The binder covered a mostly helical surface on a BlaI/MecI/CopY family transcriptional regulator from Clostridium thermarum. Leucine, isoleucine, valine and phenylalanine made much of this surface oily, alongside charged side chains and a loop offering backbone hydrogen bonds.

Target sequence: MSKYNISEAEWKVMECLWKNDSLTLKQISEELKDTKWSYTTIRTMVTRLMEKGAIGADKSSTSNFKYYALAPEKECKLEETRSFLKRVFGGSISTMVATLAKQETLSKEEVAELKKIIENMEGDQ

Starting design, a three-helix minibinder of 66 residues: NLKEIGKEGRKFIYTLVEIAMSSKDPRKYIRLLRAIVDSIEAIQSGDEKKVEKAEKELDKEAKKLQ

The two are predicted to dock like this:
């Protein structure tokens, strides 16, 4: 369970705010238009996230607050994936990797693409 | 079950990529990613010596993340 106890629905709001520096409620609603959630539903989620300390609000505009993430993306995403690893693989990355490789859930082409991404990051150090 | 395992495993790997790209000190994440990819390639190649070596390195790098 994450430090912020972010629900699956609330996670979608967080992803919008991690991707962008700050957004108004209207902008969050536009980013999440495929969910078909009402404006009221999005406002409720934003309010809950603020109560949890996961997001903040910039109130410099009296008519249109801008919201931004306070919960660190890295920590939250790692905790989510650690919870999965614990439930399924006993926390073993090695077991997960062996399963992925043997089940061919990652094609050789996708592995080659990942390798290029990693090589670029290694070169940029 | 296999579909779910593949989905979550891919999510884990690409989450590490995102963290490495945004981190001020990405080196441990990059090393872990390298160890993961090397292990997958070794297993897909069928070379048992490469698999053993890659799995030892992967375990070493994974413990640093804890």
């Amino acid at each position: 369970m994450s430090k912020y106890n972010i629900s699956e629905a609330e996670w979608k709001v967080m992803e919008c705010l991690w991707k962008n520096d700050s957004l108004t409620l209207k902008q969050i609603s536009e980013e999440l238009k495929d969910t078909k959630w009402s404006y009221t539903t999005i406002r409720t989620m934003v309010t809950r996230l603020m109560e949890k300390g996961a997001i903040g609000a910039d109130k410099s505009s009296t008519s249109n607050f801008k919201y931004y993430a306070l919960a660190p993306e890295k920590e939250c995403k790692l905790e989510e994936t650690r919870s999965f690893l614990k439930r399924v693989f006993g926390g073993s990355i090695s077991t997960m990797v062996a399963t992925l490789a043997k089940q061919e859930t990652l094609s050789k082409e996708e592995v080659a693409e990942l390798k290029k991404i990693i090589e670029n990051m290694e070169g940029d150090q | 079950n296999l579909k779910e395992i593949g989905k979550e495993g891919r999510k884990f790997i690409y989450t590490l990529v995102e963290i490495a790209m945004s981190s001020k000190d990405p080196r441990k994440y990059i090393r872990l990613l390298r160890a993961i990819v090397d292990s997958i390639e070794a297993i897909q190649s069928g070379d048992e010596k490469k698999v053993e070596k890659a799995e030892k390195e992967l375990d070493k790098e994974a413990k640093k993340l804890q």

Nothing here was measured in an experiment; the structures and binding effects are all computational predictions.

## Trial 1: I5T, Y14W, Q44L, E55Q

In the starting binder, Ile5 lay against the target's Phe89, Tyr14 hydrogen-bonded to its Glu110, and Gln44 bonded to its Leu106 backbone. Glu55 had no lasting contact.

Set against the starting design, this variant was predicted to be an equivalent binder and was not kept. Trp14 retained the hydrogen bond and reached the target's Glu113 and Ile117, while Leu44 gave up the backbone bond. Gains and losses may have cancelled.

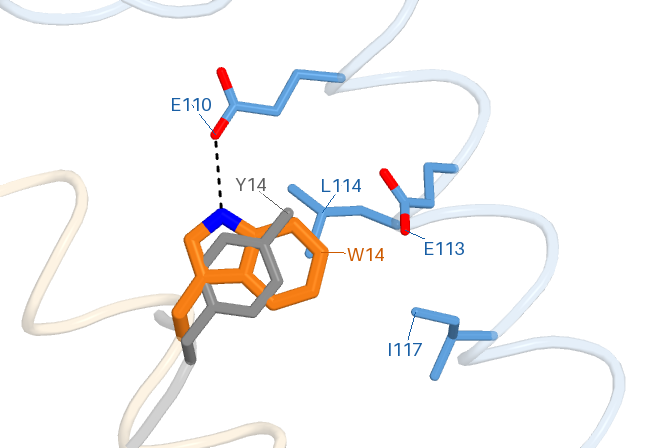
Y14W beside target Glu110, Glu113, Leu114 and Ile117, with the old side chain gray, the new one orange and target residues blue. Here and below, any dashes link polar atoms that lie close in one sampled model; some don't hold up in repeat predictions, and the text doesn't count them.

## Trial 2: I40V, E41S

On the binder's second helix, Ile40 touched target Ala101 and Glu41 formed a salt bridge with target Lys115.

With these substitutions, predicted engagement was preserved, and the starting design stayed. Val40 met the target's Leu100, Ala101 and Leu106, and Ser41 hydrogen-bonded to Lys115, perhaps making up for the salt bridge.

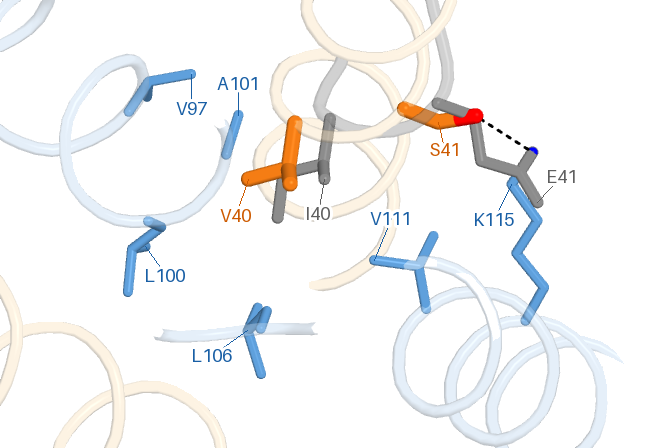
I40V and E41S with target Leu100, Ala101, Leu106 and Lys115.

## Trial 3: L2Q, R10K

The binder's Leu2 rested on target Gln103, while Arg10 bonded to the target's Thr105 backbone and paired with its Glu110.

The computed outcome was a wash, so neither substitution was retained. Gln2 hydrogen-bonded to Gln103, and Lys10 reproduced arginine's polar interactions, suggesting that either positive side chain could serve.

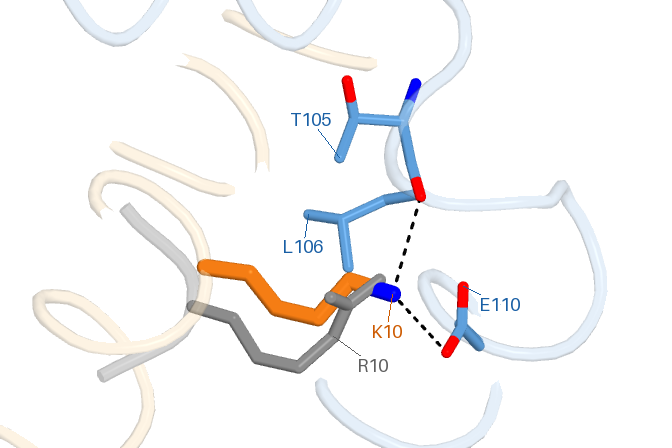
R10K with target Thr105, Leu106 and Glu110.

## Trial 4: I5L, M21A, L65V, Q66M

Binder Ile5 touched target Phe89, and Met21 grazed target Met121. At the binder's tail, Leu65 made a backbone hydrogen bond to target Arg82, while Gln66 had no regular partner.

With these substitutions included, the binder was expected to outbind the start, and it became the best design so far. Leu5 added target Thr99, Val65 kept the backbone bond, and Ala21 stood clear. Met66 bonded to Arg82 through its backbone and lay against target Leu85. Extra nonpolar contact at both ends may have helped, though no substitution was tested alone.

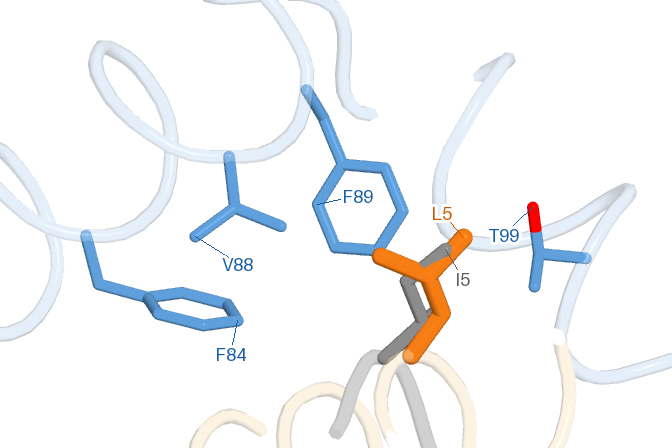
I5L among target Phe84, Val88, Phe89 and Thr99.

## Trial 5: L5A, E41K, L58F

The binder's Leu5 spanned target Phe89 and Thr99, Glu41 paired with target Lys115, and Leu58 covered target Ile93 and Val97.

This variant was modelled as a weaker binder than the best design so far and was dropped. Ala5 no longer reached Thr99, and Lys41 put a positive charge beside Lys115. Lost packing and repulsion plausibly outweighed Phe58's added contact with target Ser94.

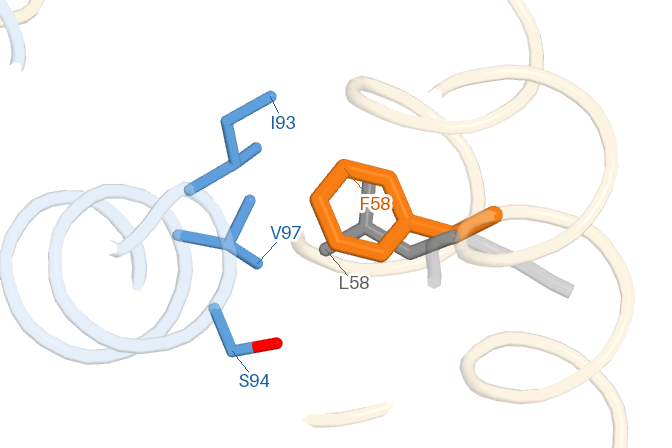
L58F with target Ile93, Ser94 and Val97.

## Trial 6: E8L, R27I, I36R, I43E

Binder Glu8 leaned on target Phe84, and Arg27 brushed target Gln125. Ile36 sat against the target's Ile93, and Ile43 against its Val97 and Ala101.

These substitutions sharply reduced predicted binding and were discarded. The variant could not be placed reliably on the target, so its contacts were unknown. A likely cause was putting charges at binder positions 36 and 43, where an oily surface would offer little in exchange for their surrounding water.

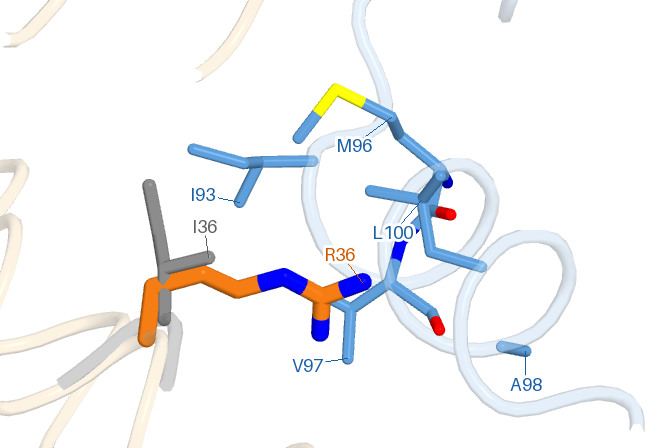
I36R, laid onto the earlier design's pose, near target Ile93, Met96, Val97 and Leu100.

## Trial 7: T15L, S22A, Q44R

Binder Thr15 touched target Lys77 and Thr81, and Ser22 had no consistent contact. Gln44 met target Ala101 and bonded to the target's Leu106 backbone.

Set against the best design so far, this variant was a stronger binder in the prediction and took its place. Arg44 hydrogen-bonded to the target backbone at Leu100, Ala101, Gln103 and Leu106; Leu15 stayed on Lys77, and Ala22 met target Glu73. Arginine suits the exposed carbonyls at a helix end, but any of these substitutions could have contributed.

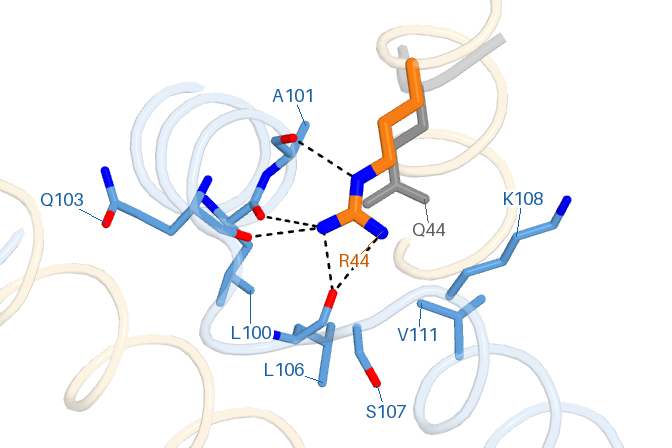
Q44R with target Leu100, Ala101, Gln103 and Leu106.

## Trial 8: F12L, S39G, R44S

The binder's Phe12 nestled among target Thr81, Phe84, Leu85, Ile93 and Met96. Ser39 skimmed target Val97, and Arg44 held its backbone bonds.

On taking these substitutions, the binder was predicted to preserve its engagement, and they were not adopted. Leu12 kept most of the patch, Gly39 still skimmed Val97, and Ser44 lost the backbone bonds. The contacts did not explain the tie, which cautioned against crediting Arg44 alone for the previous gain.

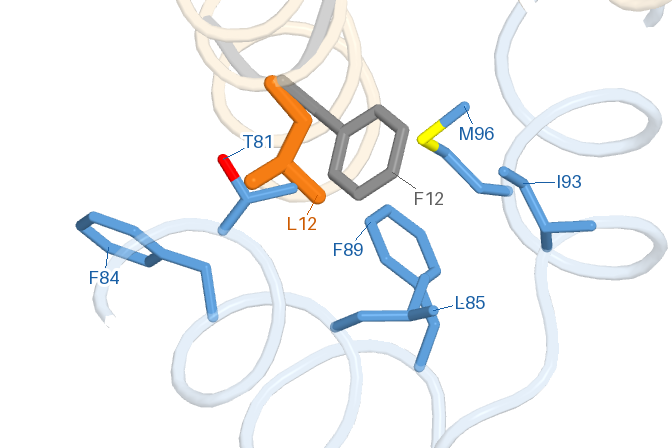
F12L among target Thr81, Phe84, Leu85, Ile93 and Met96.

## Trial 9: G6L, Y14W

Binder Gly6 sat just within reach of target Thr99, Leu100, Gln103 and Thr105. Tyr14 bonded to the target's Glu110 and touched its Leu114.

The predicted outcome was a loss against the best design so far, which stood. Leu6 pressed against those same neighbours, Trp14 reached target Glu113 and Ile117, and binder Arg44 lost its bond to Leu100. Since Y14W had been part of a tie in trial 1, crowding at position 6 seemed the likelier cause.

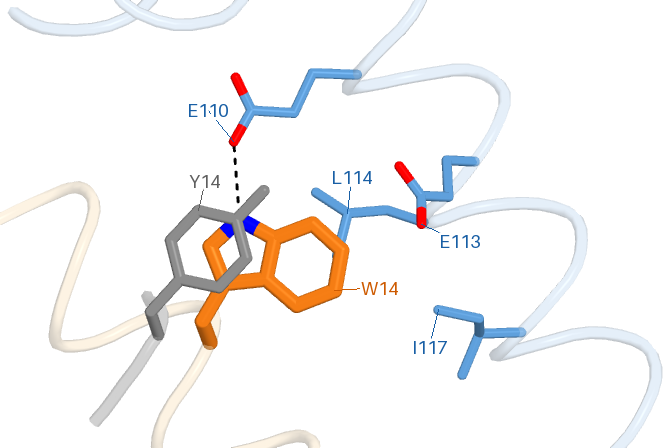
Y14W with target Glu110, Glu113, Leu114 and Ile117.

## Trial 10: L2K, I13E, E41Q

The binder's Leu2 touched target Gln103, Ile13 lay against target Leu100 and Leu114, and Glu41 paired with target Lys115.

Carrying these substitutions, the binder was expected to fall far short of the best design so far, and it was set aside. No trustworthy bound arrangement emerged. Placing Glu13's charge against leucines was the most plausible problem, as earlier variants had tolerated polar replacements at positions 2 and 41.

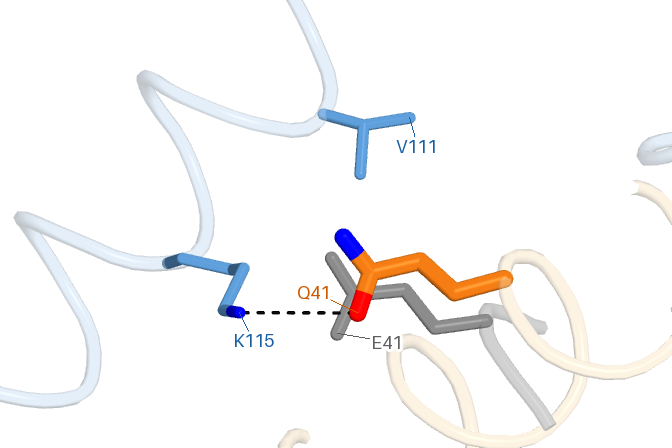
E41Q with target Val111 and Lys115.

## Trial 11: L2N, I19H, A20V, R27L

Binder Leu2 and Arg27 touched target Gln103 and Gln125, respectively. Ile19 rested on the target's Lys77 and Leu78, and Ala20 grazed its Met121.

This variant was computed to be a weaker binder and went no further. His19 bonded to the Lys77 backbone and Val20 met Met121 more fully, but the binder's Glu18 lost its salt bridge to Lys77. That loss, or a more polar side chain beside Leu78, may have been responsible.

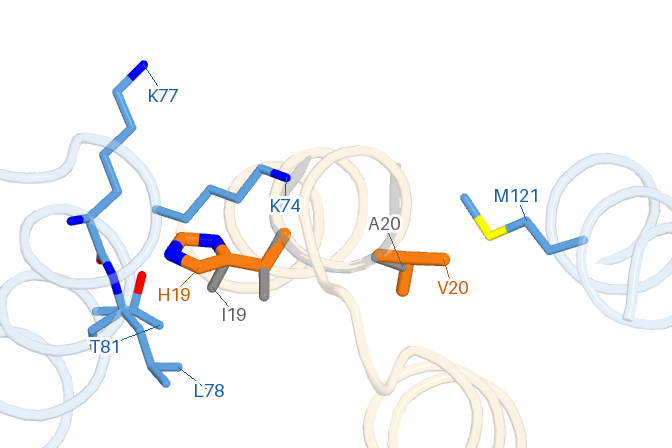
I19H and A20V with target Lys77, Leu78 and Met121.

## Trial 12: L15I, I36Y, E41L

The binder's Leu15 touched target Lys77, Ile36 covered target Ile93 and Val97, and Glu41 made its salt bridge with target Lys115.

Together the substitutions greatly reduced modelled binding and were rejected. Ile15 left Lys77, and Leu41 could not pair with Lys115. Tyr36 added target Met96 and Leu100, but binder Ile13 lost Leu100, suggesting that the large ring disturbed the surrounding fit.

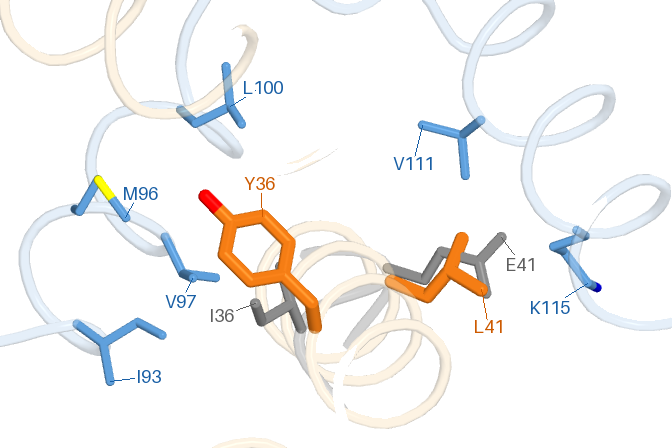
I36Y and E41L with target Ile93, Met96, Val97, Leu100, Val111 and Lys115.

## Trial 13: G6H, F12W, I30L, R44F

Binder Gly6 lay close to target Gln103 and Thr105, and Phe12 occupied the patch around target Phe84. Ile30 touched the target's Met121, Glu122 and Gln125, while Arg44 bonded to its backbone.

Set against the best design so far, the variant was a weaker predicted binder and was not kept. His6 bonded to Thr105, Trp12 bonded to the target's Thr81 backbone, and Leu30 traded Gln125 for target Ile118. Phe44 lost the backbone bonds, but so had Ser44 in a tie, making added bulk a more persuasive explanation.

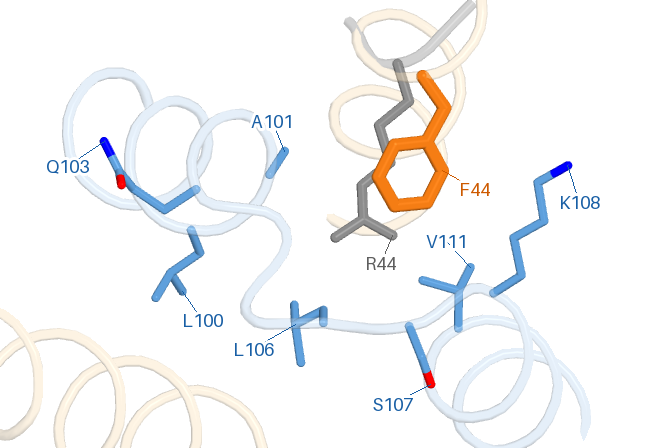
R44F with target Ala101, Leu106, Lys108 and Val111.

## Trial 14: R10K, F12Y, R27F

The binder's Arg10 paired with target Glu110, Phe12 reached across to target Ile93 and Met96, and Arg27 touched target Gln125.

The predicted outcome was a wash, leaving the best design so far unchanged. Lys10 kept the salt bridge, and Phe27 had no lasting contact. Tyr12 left Ile93 and Met96 but hydrogen-bonded to target Glu80, possibly an even exchange.

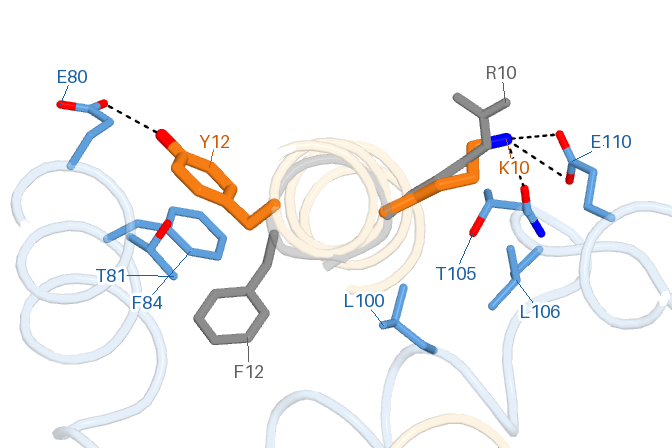
F12Y and R10K with target Glu80, Thr81, Phe84, Thr105 and Glu110.

## Trial 15: E18D, I19V

Binder Glu18 formed a salt bridge with target Lys77 while sitting near the like-charged target Glu15. Ile19 rested on the target's Lys77 and Leu78.

With both side chains shortened, the binder was expected to outbind the best design so far, and it replaced that design. Asp18 and Val19 kept the same partners, so their own contacts did not explain the gain. Elsewhere, binder Tyr29 gained a hydrogen bond to target Lys74 and binder Lys11 met target Phe84, perhaps reflecting a closer fit.

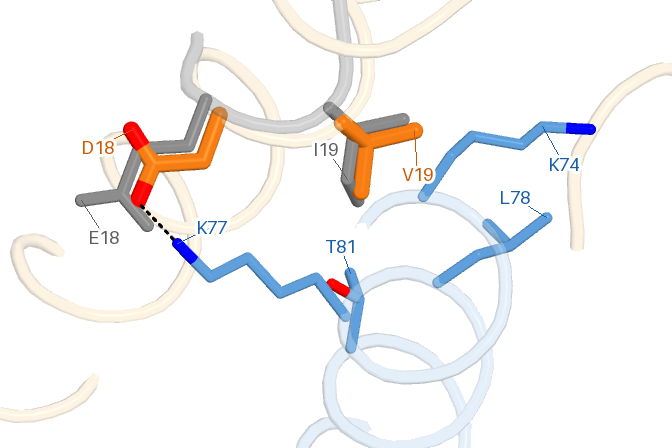
I19V and E18D with target Lys74, Lys77, Leu78 and Thr81.

## Trial 16: L2N, A22S, S23A, Y29F

Binder Leu2 brushed target Thr99 and Gln103, and Ala22 touched target Glu73 and Lys74. The binder's Ser23 grazed that lysine, and its Tyr29 hydrogen-bonded to it.

This variant was predicted to bind more weakly than the best design so far and was dropped. Ser22, Ala23 and Phe29 all touched Lys74, but Phe29 lacked the hydroxyl for the hydrogen bond. Binder Ile36 and Ala62 also lost target Ile93, and either change might have mattered.

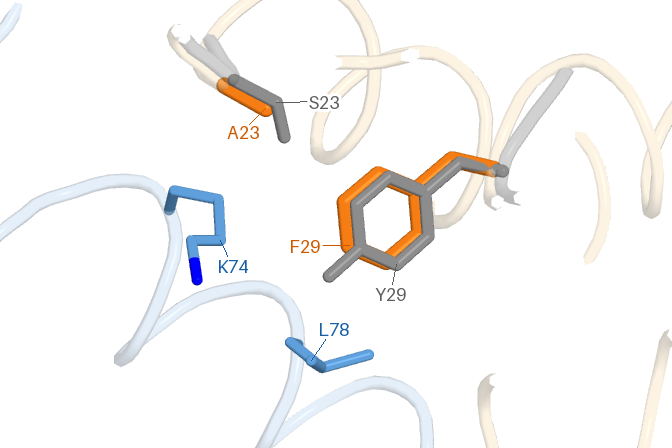
Y29F and S23A with target Lys74 and Leu78.

## What the predictions favored

The best design overall came from trial 15 and was predicted to bind far better than the start. It carried I5L, T15L, E18D, I19V, M21A, S22A, Q44R, L65V and Q66M.

Final sequence: NLKELGKEGRKFIYLLVDVAAASKDPRKYIRLLRAIVDSIEAIRSGDEKKVEKAEKELDKEAKKVM

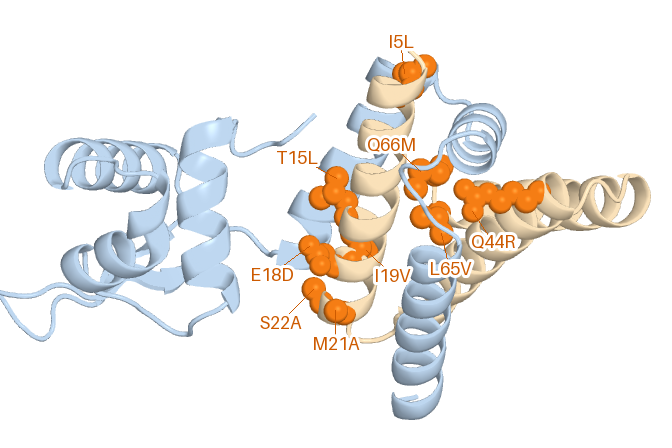
The final complex, with the target pale blue, the binder pale orange and side chains that differ from the start as orange spheres.

The predictions favored a hydrophobic binder face: Phe12, Ile13, Ile36, Ile40, Ile43 and Leu58 against the oily target surface around Phe84, Ile93, Val97 and Leu100. Binder Ile30, Leu33 and Val37 extended it toward target Ile118 and Met121. Position 12 also accepted leucine or tyrosine. The binder's Leu5, Leu15, Val19, Ala22 and Met66 each arrived with a predicted gain, though always in company.

Around that face, the favored design matched polar partners: arginine or lysine at position 10 and Tyr14 for target Glu110, Asp18 for target Lys77, Tyr29 for target Lys74, Arg34 for target Glu122, and Glu41 for target Lys115. Binder Arg44 suited the target's exposed backbone, although serine was tolerated at both 41 and 44.

The predictions argued against charges at binder positions 13, 36 and 43, a large ring at 36, bulk in place of Gly6, and a positive charge facing target Lys115. Each warning was inferred from grouped substitutions. Larger side chains often touched more of the target while predicted binding fell, so a close fit appeared to matter more than reach.